# Side-chain substitutions in a minibinder for a putative acetyltransferase

The target was a putative acetyltransferase from Alphaproteobacteria, possibly a single domain of the protein. Its site combined the N-terminal strand with an adjoining helical surface. Everything said here about binding, structures and outcomes alike, was computed rather than measured.

Target sequence: MHIAIADIADPGVRDLAAYHQREMYRASPPGTDFALDVSGLEKAGITIVGAWEEQSLIAIGALKRLPEGQAELKSMRTHPDHLGKGAASAILEALIAMAAQEGFDRLSLETGTAEAFQPAIKLYTKRGFERGDAFSEYVNGPHNQCYHLDLTA

Starting binder, a helical design of 69 residues: DDDDEEEEEEIAEILKSLAKQIFDEKASEKERRFAFNIFIYLAKRHGWPDAEFYDEIRLFFERELEKQQ

The two are predicted to dock like this:
């Protein structure tokens, strides 16, 4: 498995990002999905990391930089044909390492509460993310929750 | 706990993959340096591999950079 910064101009990266957006829309009640579209991933302050196996893109994830020592985890998606290969864990560790090395105090994420989101929540909590207060423009509610990882330890 | 053992195995597999990438002659220098930075962060946090292996990776990467100057 090969891990590198991904270019959103790469058709494979664009396709997987678009797939992720469709899956989040489908899994979320109307108005509760905050997944970035491709144009959102092109904005400054966002870095996409990909994982490849034999030149096939198997997963992506993104780091969105926020003010005041905060960073946000976005667009975590394993390609459906490549599940169970540890790619999500590898992307997550790469993003945590990047955020820590860039000097951020905290890495945060917003996610849904439905059953479809439980595998990702287990990945995050296993890694030490803890449920907590809303951040950025998010609010906590019956369909939205936020998790945080302290990077200052 | 069993969760701790599973996490240790996952980190070990990630570190092995990064090490293979660091030494991959077909990878670009930028890609190898990216893998090295992640490797160093994870190795410092988890203590795997032992300090001698960590130093070998670091020294190898420093030598490769000197060859480009």
């Amino acid at each position: 498995m090969h891990i590198a910064i991904a270019d959103i101009a790469d058709p494979g990266v664009r396709d997987l990002a678009a797939y992720h957006q469709r899956e989040m829309y489908r899994a979320s009640p109307p108005g509760t999905d905050f997944a970035l579209d491709v144009s959102g991933l092109e904005k400054a302050g966002i870095t996409i990391v990909g994982a490849w196996e034999e030149q096939s893109l198997i997963a992506i994830g993104a780091l969105k930089r926020l003010p005041e020592g905060q960073a946000e985890l976005k667009s975590m998606r394993t390609h459906p044909d490549h599940l169970g290969k540890g790619a999500a864990s590898a992307i997550l560790e790469a993003l945590i390492a990047m955020a820590a090395q860039e000097g951020f105090d905290r890495l945060s994420l917003e996610t849904g509460t439905a059953e479809a989101f439980q595998p990702a929540i287990k990945l995050y909590t296993k890694r030490g993310f803890e449920r907590g207060d809303a951040f950025s423009e998010y609010v906590n509610g019956p369909h939205n929750q936020c998790y945080h990882l302290d990077l200052t330890a | 706990d069993d969760d701790d053992e599973e996490e240790e195995e996952e980190i070990a597999e990630i570190l092995k993959s990064l090490a293979k990438q660091i030494f991959d002659e077909k990878a670009s220098e930028k890609e190898r340096r990216f893998a090295f930075n992640i490797f160093i962060y994870l190795a410092k946090r988890h203590g795997w591999p032992d300090a001698e292996f960590y130093d070998e990776i670091r020294l190898f990467f420093e030598r490769e950079l000197e060859k480009q100057q």

In the starting model, binder helix 1 ran from the target's helical surface to its N-terminal strand, while helix 2 placed F34, I38 and Y41 against largely nonpolar target residues. Each candidate carried several binder substitutions and was compared with the parent, the best design up to that point.

## The helical surface and adjoining hydrophobic patch

The first candidate, E7->D + E10->F + R45->L, came out far behind in the prediction. Binder E10 had formed a salt bridge with target K126, E7 had grazed K126 and R127, and R45 had sat near the like-charged target R127. No reliable binding arrangement emerged, so the damage could not be traced to one substitution.

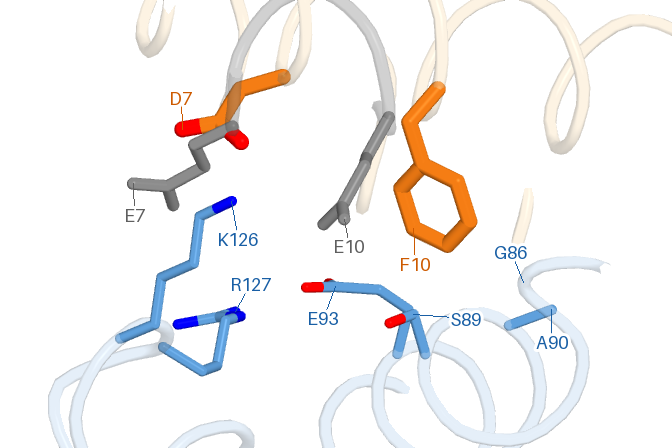
E10->F and E7->D near target E93, K126 and R127, with old side chains gray, new ones orange and target residues blue. Here and below, any dashes link polar atoms that lie close in one sampled model; the text counts only contacts that most of the models share.

E10->Q + I38->V + Y41->H came out ahead and became the parent. The binder shifted, and Q10 exchanged the salt bridge for a hydrogen bond to the backbone of target K85. V38 kept contact with target A94 but left A97. Whereas Y41 had lain on target I96, A97 and A100, H41 rested on A97 and E93 and hydrogen-bonded to the latter. A compact polar ring plausibly suited this acidic neighbor, although the substitutions were not separated.

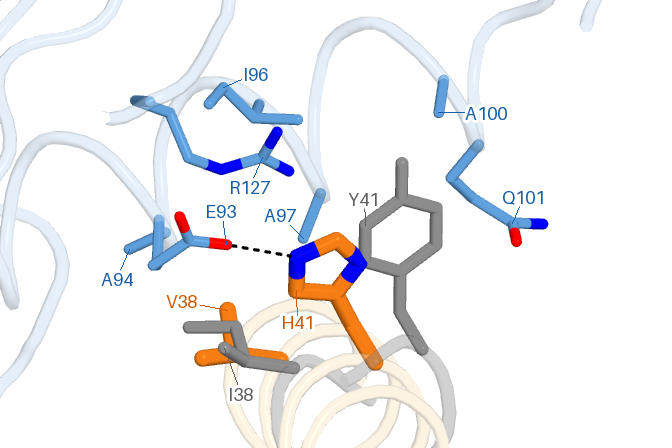
Y41->H and I38->V beside target E93, A94, I96 and A97.

Q10->N + F34->P + N37->Q + R45->H fell far behind, with no dependable placement. In the parent, binder F34 covered a hydrophobic patch of target I3, A4, I5, V49, A94 and M98, N37 touched target Q101, and R45 now formed a salt bridge with target E93. Proline removed the aromatic ring and may also have distorted helix 2.

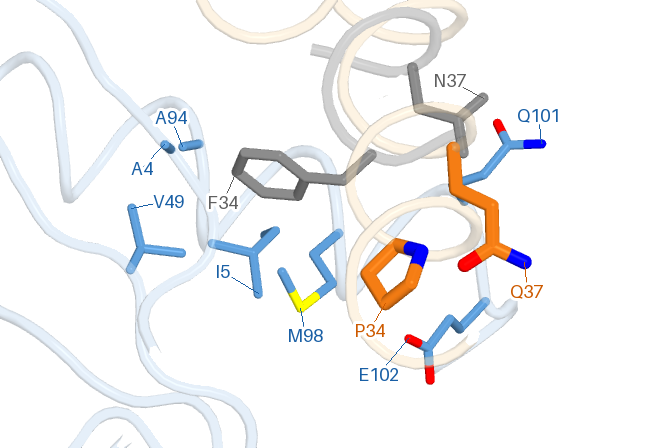
F34->P and N37->Q near target I5, V49, M98 and Q101.

The prediction also put I14->L + E31->R + F34->I + R45->H far behind, again without a convincing complex. Binder I14 had touched target M1, and E31 had brushed I5. Isoleucine kept position 34 hydrophobic but may have been too small for the patch; replacing R45 was another possible cause.

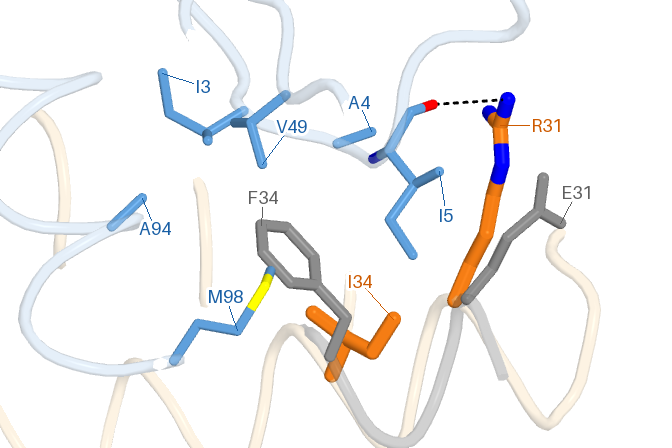
F34->I and E31->R beside target I3, I5, V49 and M98.

Q10->V + E31->M + F34->N + H41->M likewise finished far behind and could not be placed with confidence. It removed the side chains that hydrogen-bonded to target K85 and E93, and swapped the phenyl ring for a small amide, a poor chemical match for a nonpolar patch.

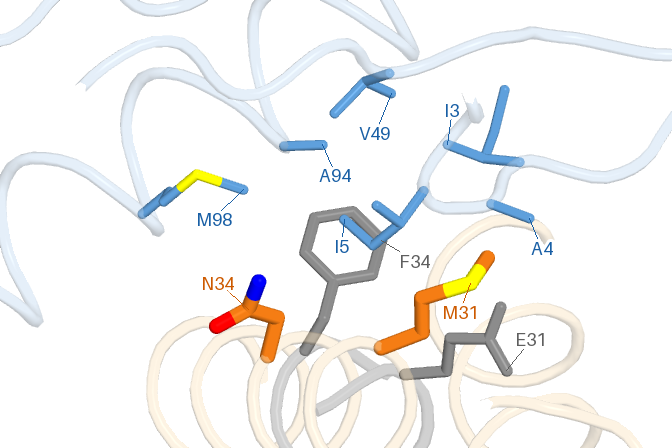
F34->N and E31->M near target I3, I5, V49 and M98.

I14->V + A27->V + N37->T + E56->K came out level, leaving the parent in place. Binder T37 added target A97 to the existing Q101 contact, while the shorter V14 only skimmed target M1 and I3. Binder positions 27 and 56 lay off the interface.

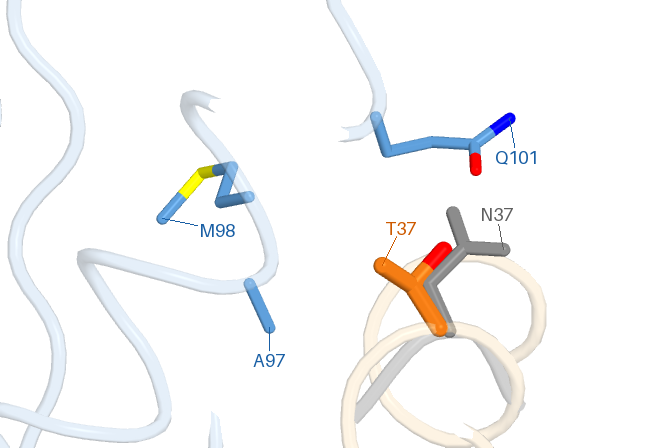
N37->T beside target A97, M98 and Q101.

## The target's N-terminal strand

S17->N + K30->R + E31->Q + N37->T moved ahead in the prediction and was carried forward. Binder S17 had hydrogen-bonded to target H2; N17 lay against H2 and bonded to the M1 backbone. R30 retained the contact with target I5 and added a hydrogen bond to T47. Q31 settled against target I5 and bonded to its backbone, and T37 again reached target A97.

Amide side chains can both donate and accept hydrogen bonds, which suits exposed backbone. Since N37->T had brought no gain in the previous combination, the strand contacts were the likelier explanation.

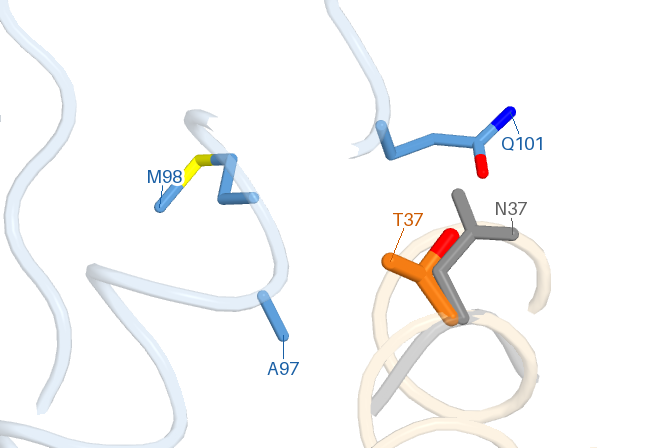
N37->T with target A97, M98 and Q101.

N17->D + A27->T + E64->V + L65->M tied with this new parent and was not retained. Lacking an amide donor, binder D17 lost the bond to target M1 but bonded to H2 and the I3 backbone, apparently an even exchange. The other substituted positions made no lasting target contact.

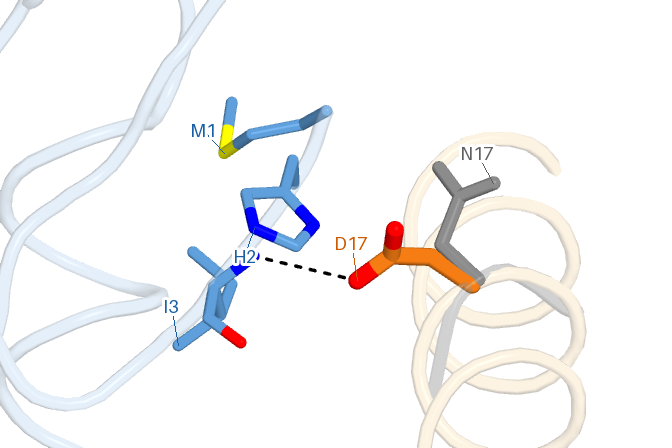
N17->D beside target M1, H2 and I3.

L15->I + N17->D + A27->T also made no appreciable difference. Binder D17 again hydrogen-bonded to target H2, while binder E13 lost its bond to the M1 backbone. Positions 15 and 27 stayed clear of the target.

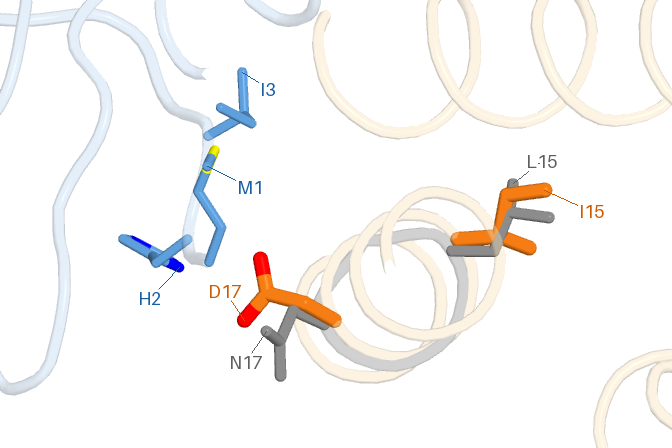
N17->D and L15->I near target M1, H2 and I3.

L18->I + Q21->N + R30->S came out behind. Binder Q21 had bonded to the backbone of target I3, whereas the shorter N21 bonded to H2. S30 lost target T47 and scarcely reached I5, and position 18 remained marginal. Reduced reach at 21 and 30 probably loosened the modelled hold on the strand.

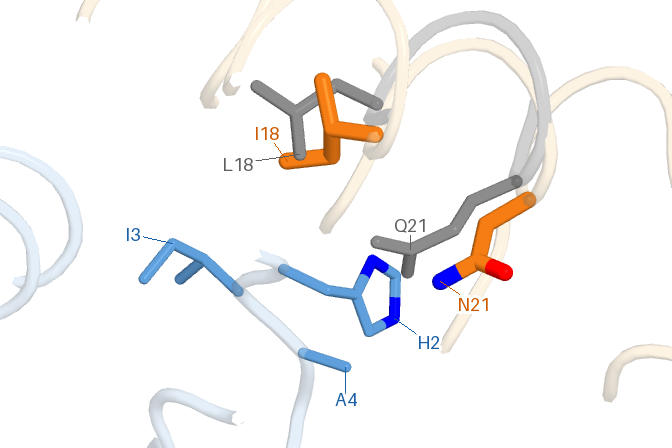
Q21->N and L18->I beside target H2, I3 and A4.

With D1->S + I14->V + N17->D + F53->I, the prediction was essentially unchanged. Binder V14 moved from target M1 to I3, and D17 bonded to target H2 and the I3 backbone in place of M1. Binder positions 1 and 53 were outside the interface.

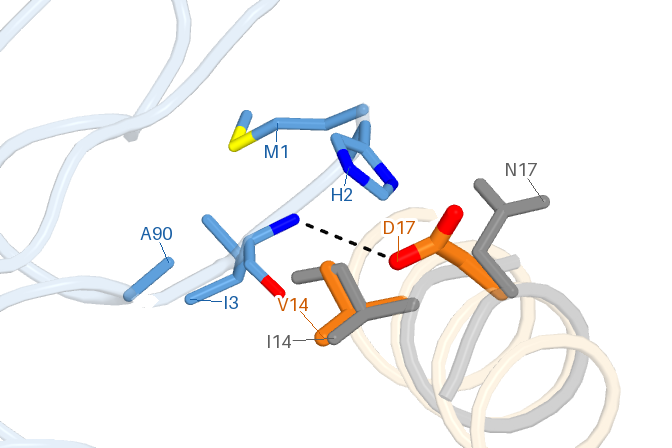
N17->D and I14->V near target M1, H2, I3 and A90.

## The flanks of the interface

I14->R + T37->E + L42->V ended behind the parent. Binder R14 left target M1 for A90, E37 kept Q101 but lost A97, and V42 barely reached E93, against which leucine had rested. Binder Q10 and E13 also lost their contacts with target M1. Thinner packing on both helices was a plausible cause.

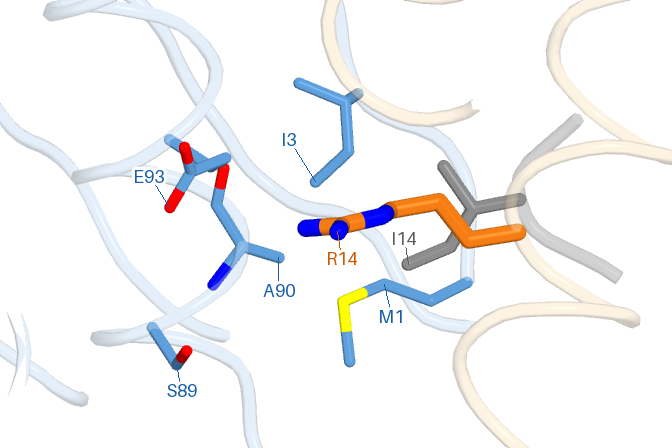
I14->R among target M1, I3, A90 and E93.

E13->R + R30->F + R45->M came out even. Binder F30 lay against target I5 and T47 without arginine's hydrogen bond, suggesting that bulk could serve here. R13 lost the bond to target M1. M45 still touched target E93, giving up both the salt bridge and the repulsion from target R127, effects that may have offset each other.

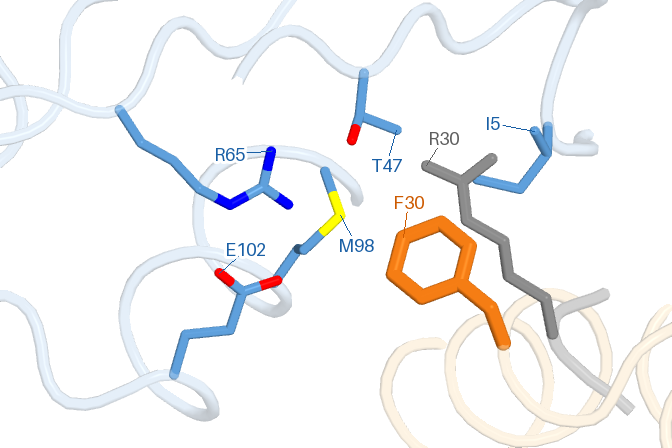
R30->F near target I5, T47 and M98.

The prediction placed Q10->L + T37->A + H41->Y behind. Binder L10 touched target M1 and G86 but could not bond to K85, and A37 lost target A97. Y41 returned to target I96, A97 and A100, bonding to R127 instead of E93, while binder F34 lost target A94. Reversing the earlier move to histidine may have contributed, although it was not tested alone.

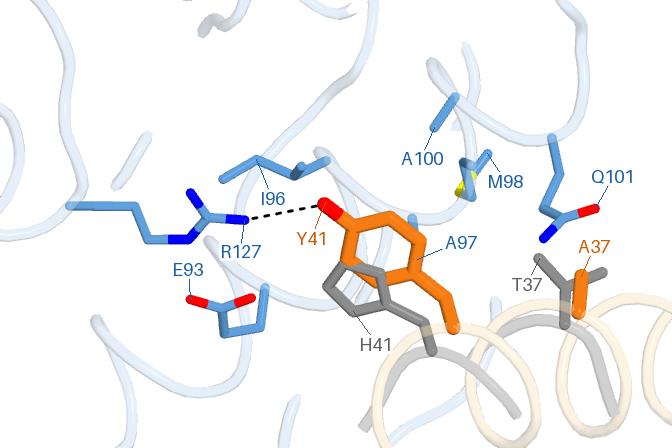
H41->Y and T37->A beside target E93, A97, Q101 and R127.

Q10->Y + Q21->F + R30->Y + F34->H dropped far behind, yielding no trustworthy binding geometry. Both binder glutamines had bonded to target backbone, at K85 and I3, and R30 had bonded to T47. Histidine kept a ring at position 34, but a smaller, more polar one, probably less suited to the hydrophobic patch.

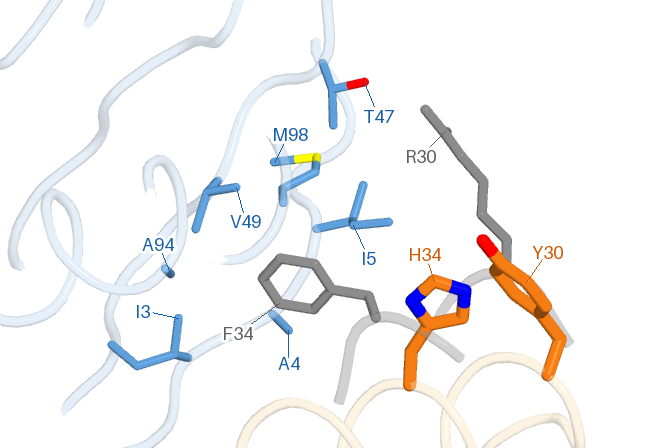
F34->H and R30->Y, laid onto the parent's pose, near target I5, T47, V49 and M98.

## Outlying positions and the interface rim

E8->Q + K20->E + F53->I came out alongside the parent. None of these binder positions held a steady target contact before or after, consistent with the lack of effect.

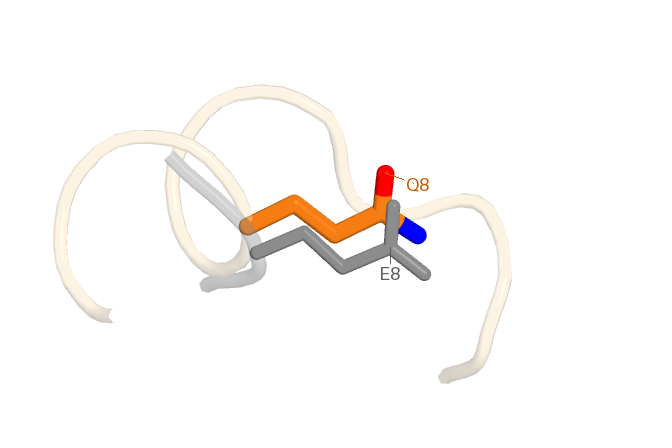
E8->Q, with no target residue close enough to draw.

N17->D + A27->V + V38->T + L59->E was neither ahead nor behind. Binder D17 again bonded to target H2 and the I3 backbone. T38, similar in shape to valine, preserved the contact with target A94, and positions 27 and 59 remained away from the target.

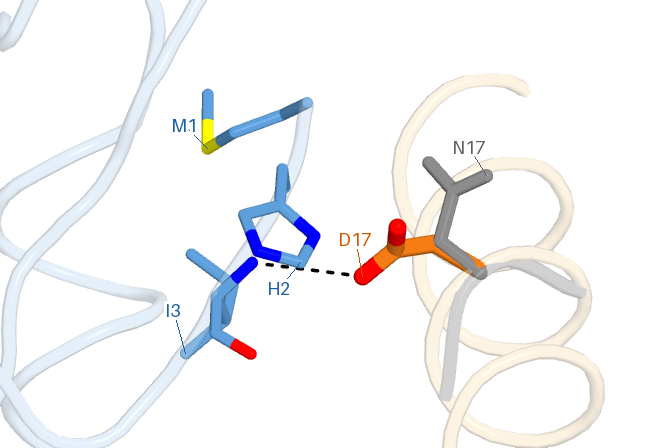
N17->D with target M1, H2 and I3.

F36->L + F53->I + F60->L + E64->V came out ahead in the prediction and replaced the parent. These binder positions, in helices 2 and 3, made no persistent target contact, so the contacts did not explain the gain. F53->I and E64->V had already appeared in candidates that tied. Altered packing within the binder was one possibility.

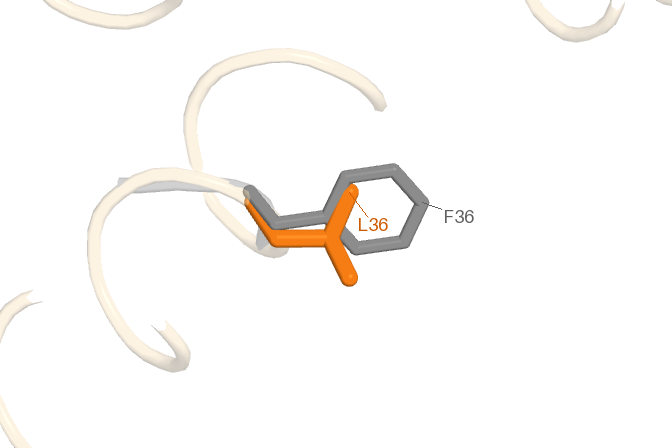
F36->L, with no target residue near enough to be shown.

## What the target wants from a binder

That last candidate was the best overall, far ahead of the start and with a confidently predicted interface. It carried E10->Q + S17->N + K30->R + E31->Q + F36->L + N37->T + I38->V + Y41->H + F53->I + F60->L + E64->V.

Final sequence: DDDDEEEEEQIAEILKNLAKQIFDEKASERQRRFALTVFIHLAKRHGWPDAEIYDEIRLLFERVLEKQQ

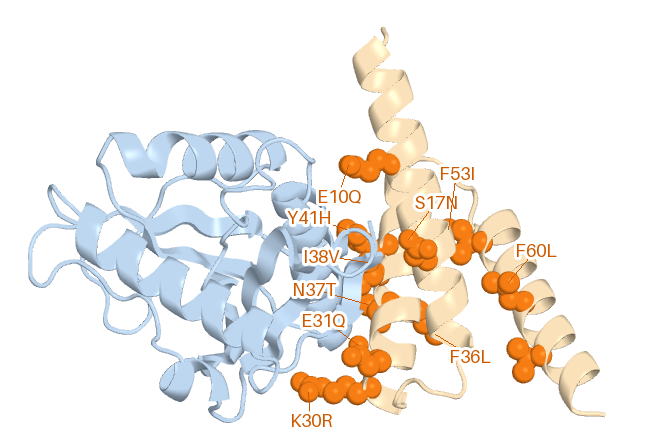
The final complex, with the target pale blue, the binder pale orange and side chains that differ from the start as orange spheres.

The predictions favored phenylalanine at binder position 34, over the hydrophobic patch around target I3, I5, V49 and M98. Every candidate that replaced it fell far behind, although each also carried other substitutions.

Along the target's N-terminal strand, they favored hydrogen-bonding side chains: asparagine or aspartate at binder position 17 and glutamine at 21 and 31. These were supported by isoleucine or valine at 14 and a large residue, arginine or phenylalanine, at 30. Binder Q10 reached the backbone of target K85.

Against the target's helical surface, the favored binder residues were threonine at 37, valine or threonine at 38, and H41, L42 and R45 around target E93, with methionine tolerated at 45.

The changes to avoid, as judged from predictions on combined substitutions, were replacing F34, shortening residues 21, 30 or 42, introducing charge at 14 or 37, and trading the hydrogen bonds of Q10 and H41 for more hydrophobic packing.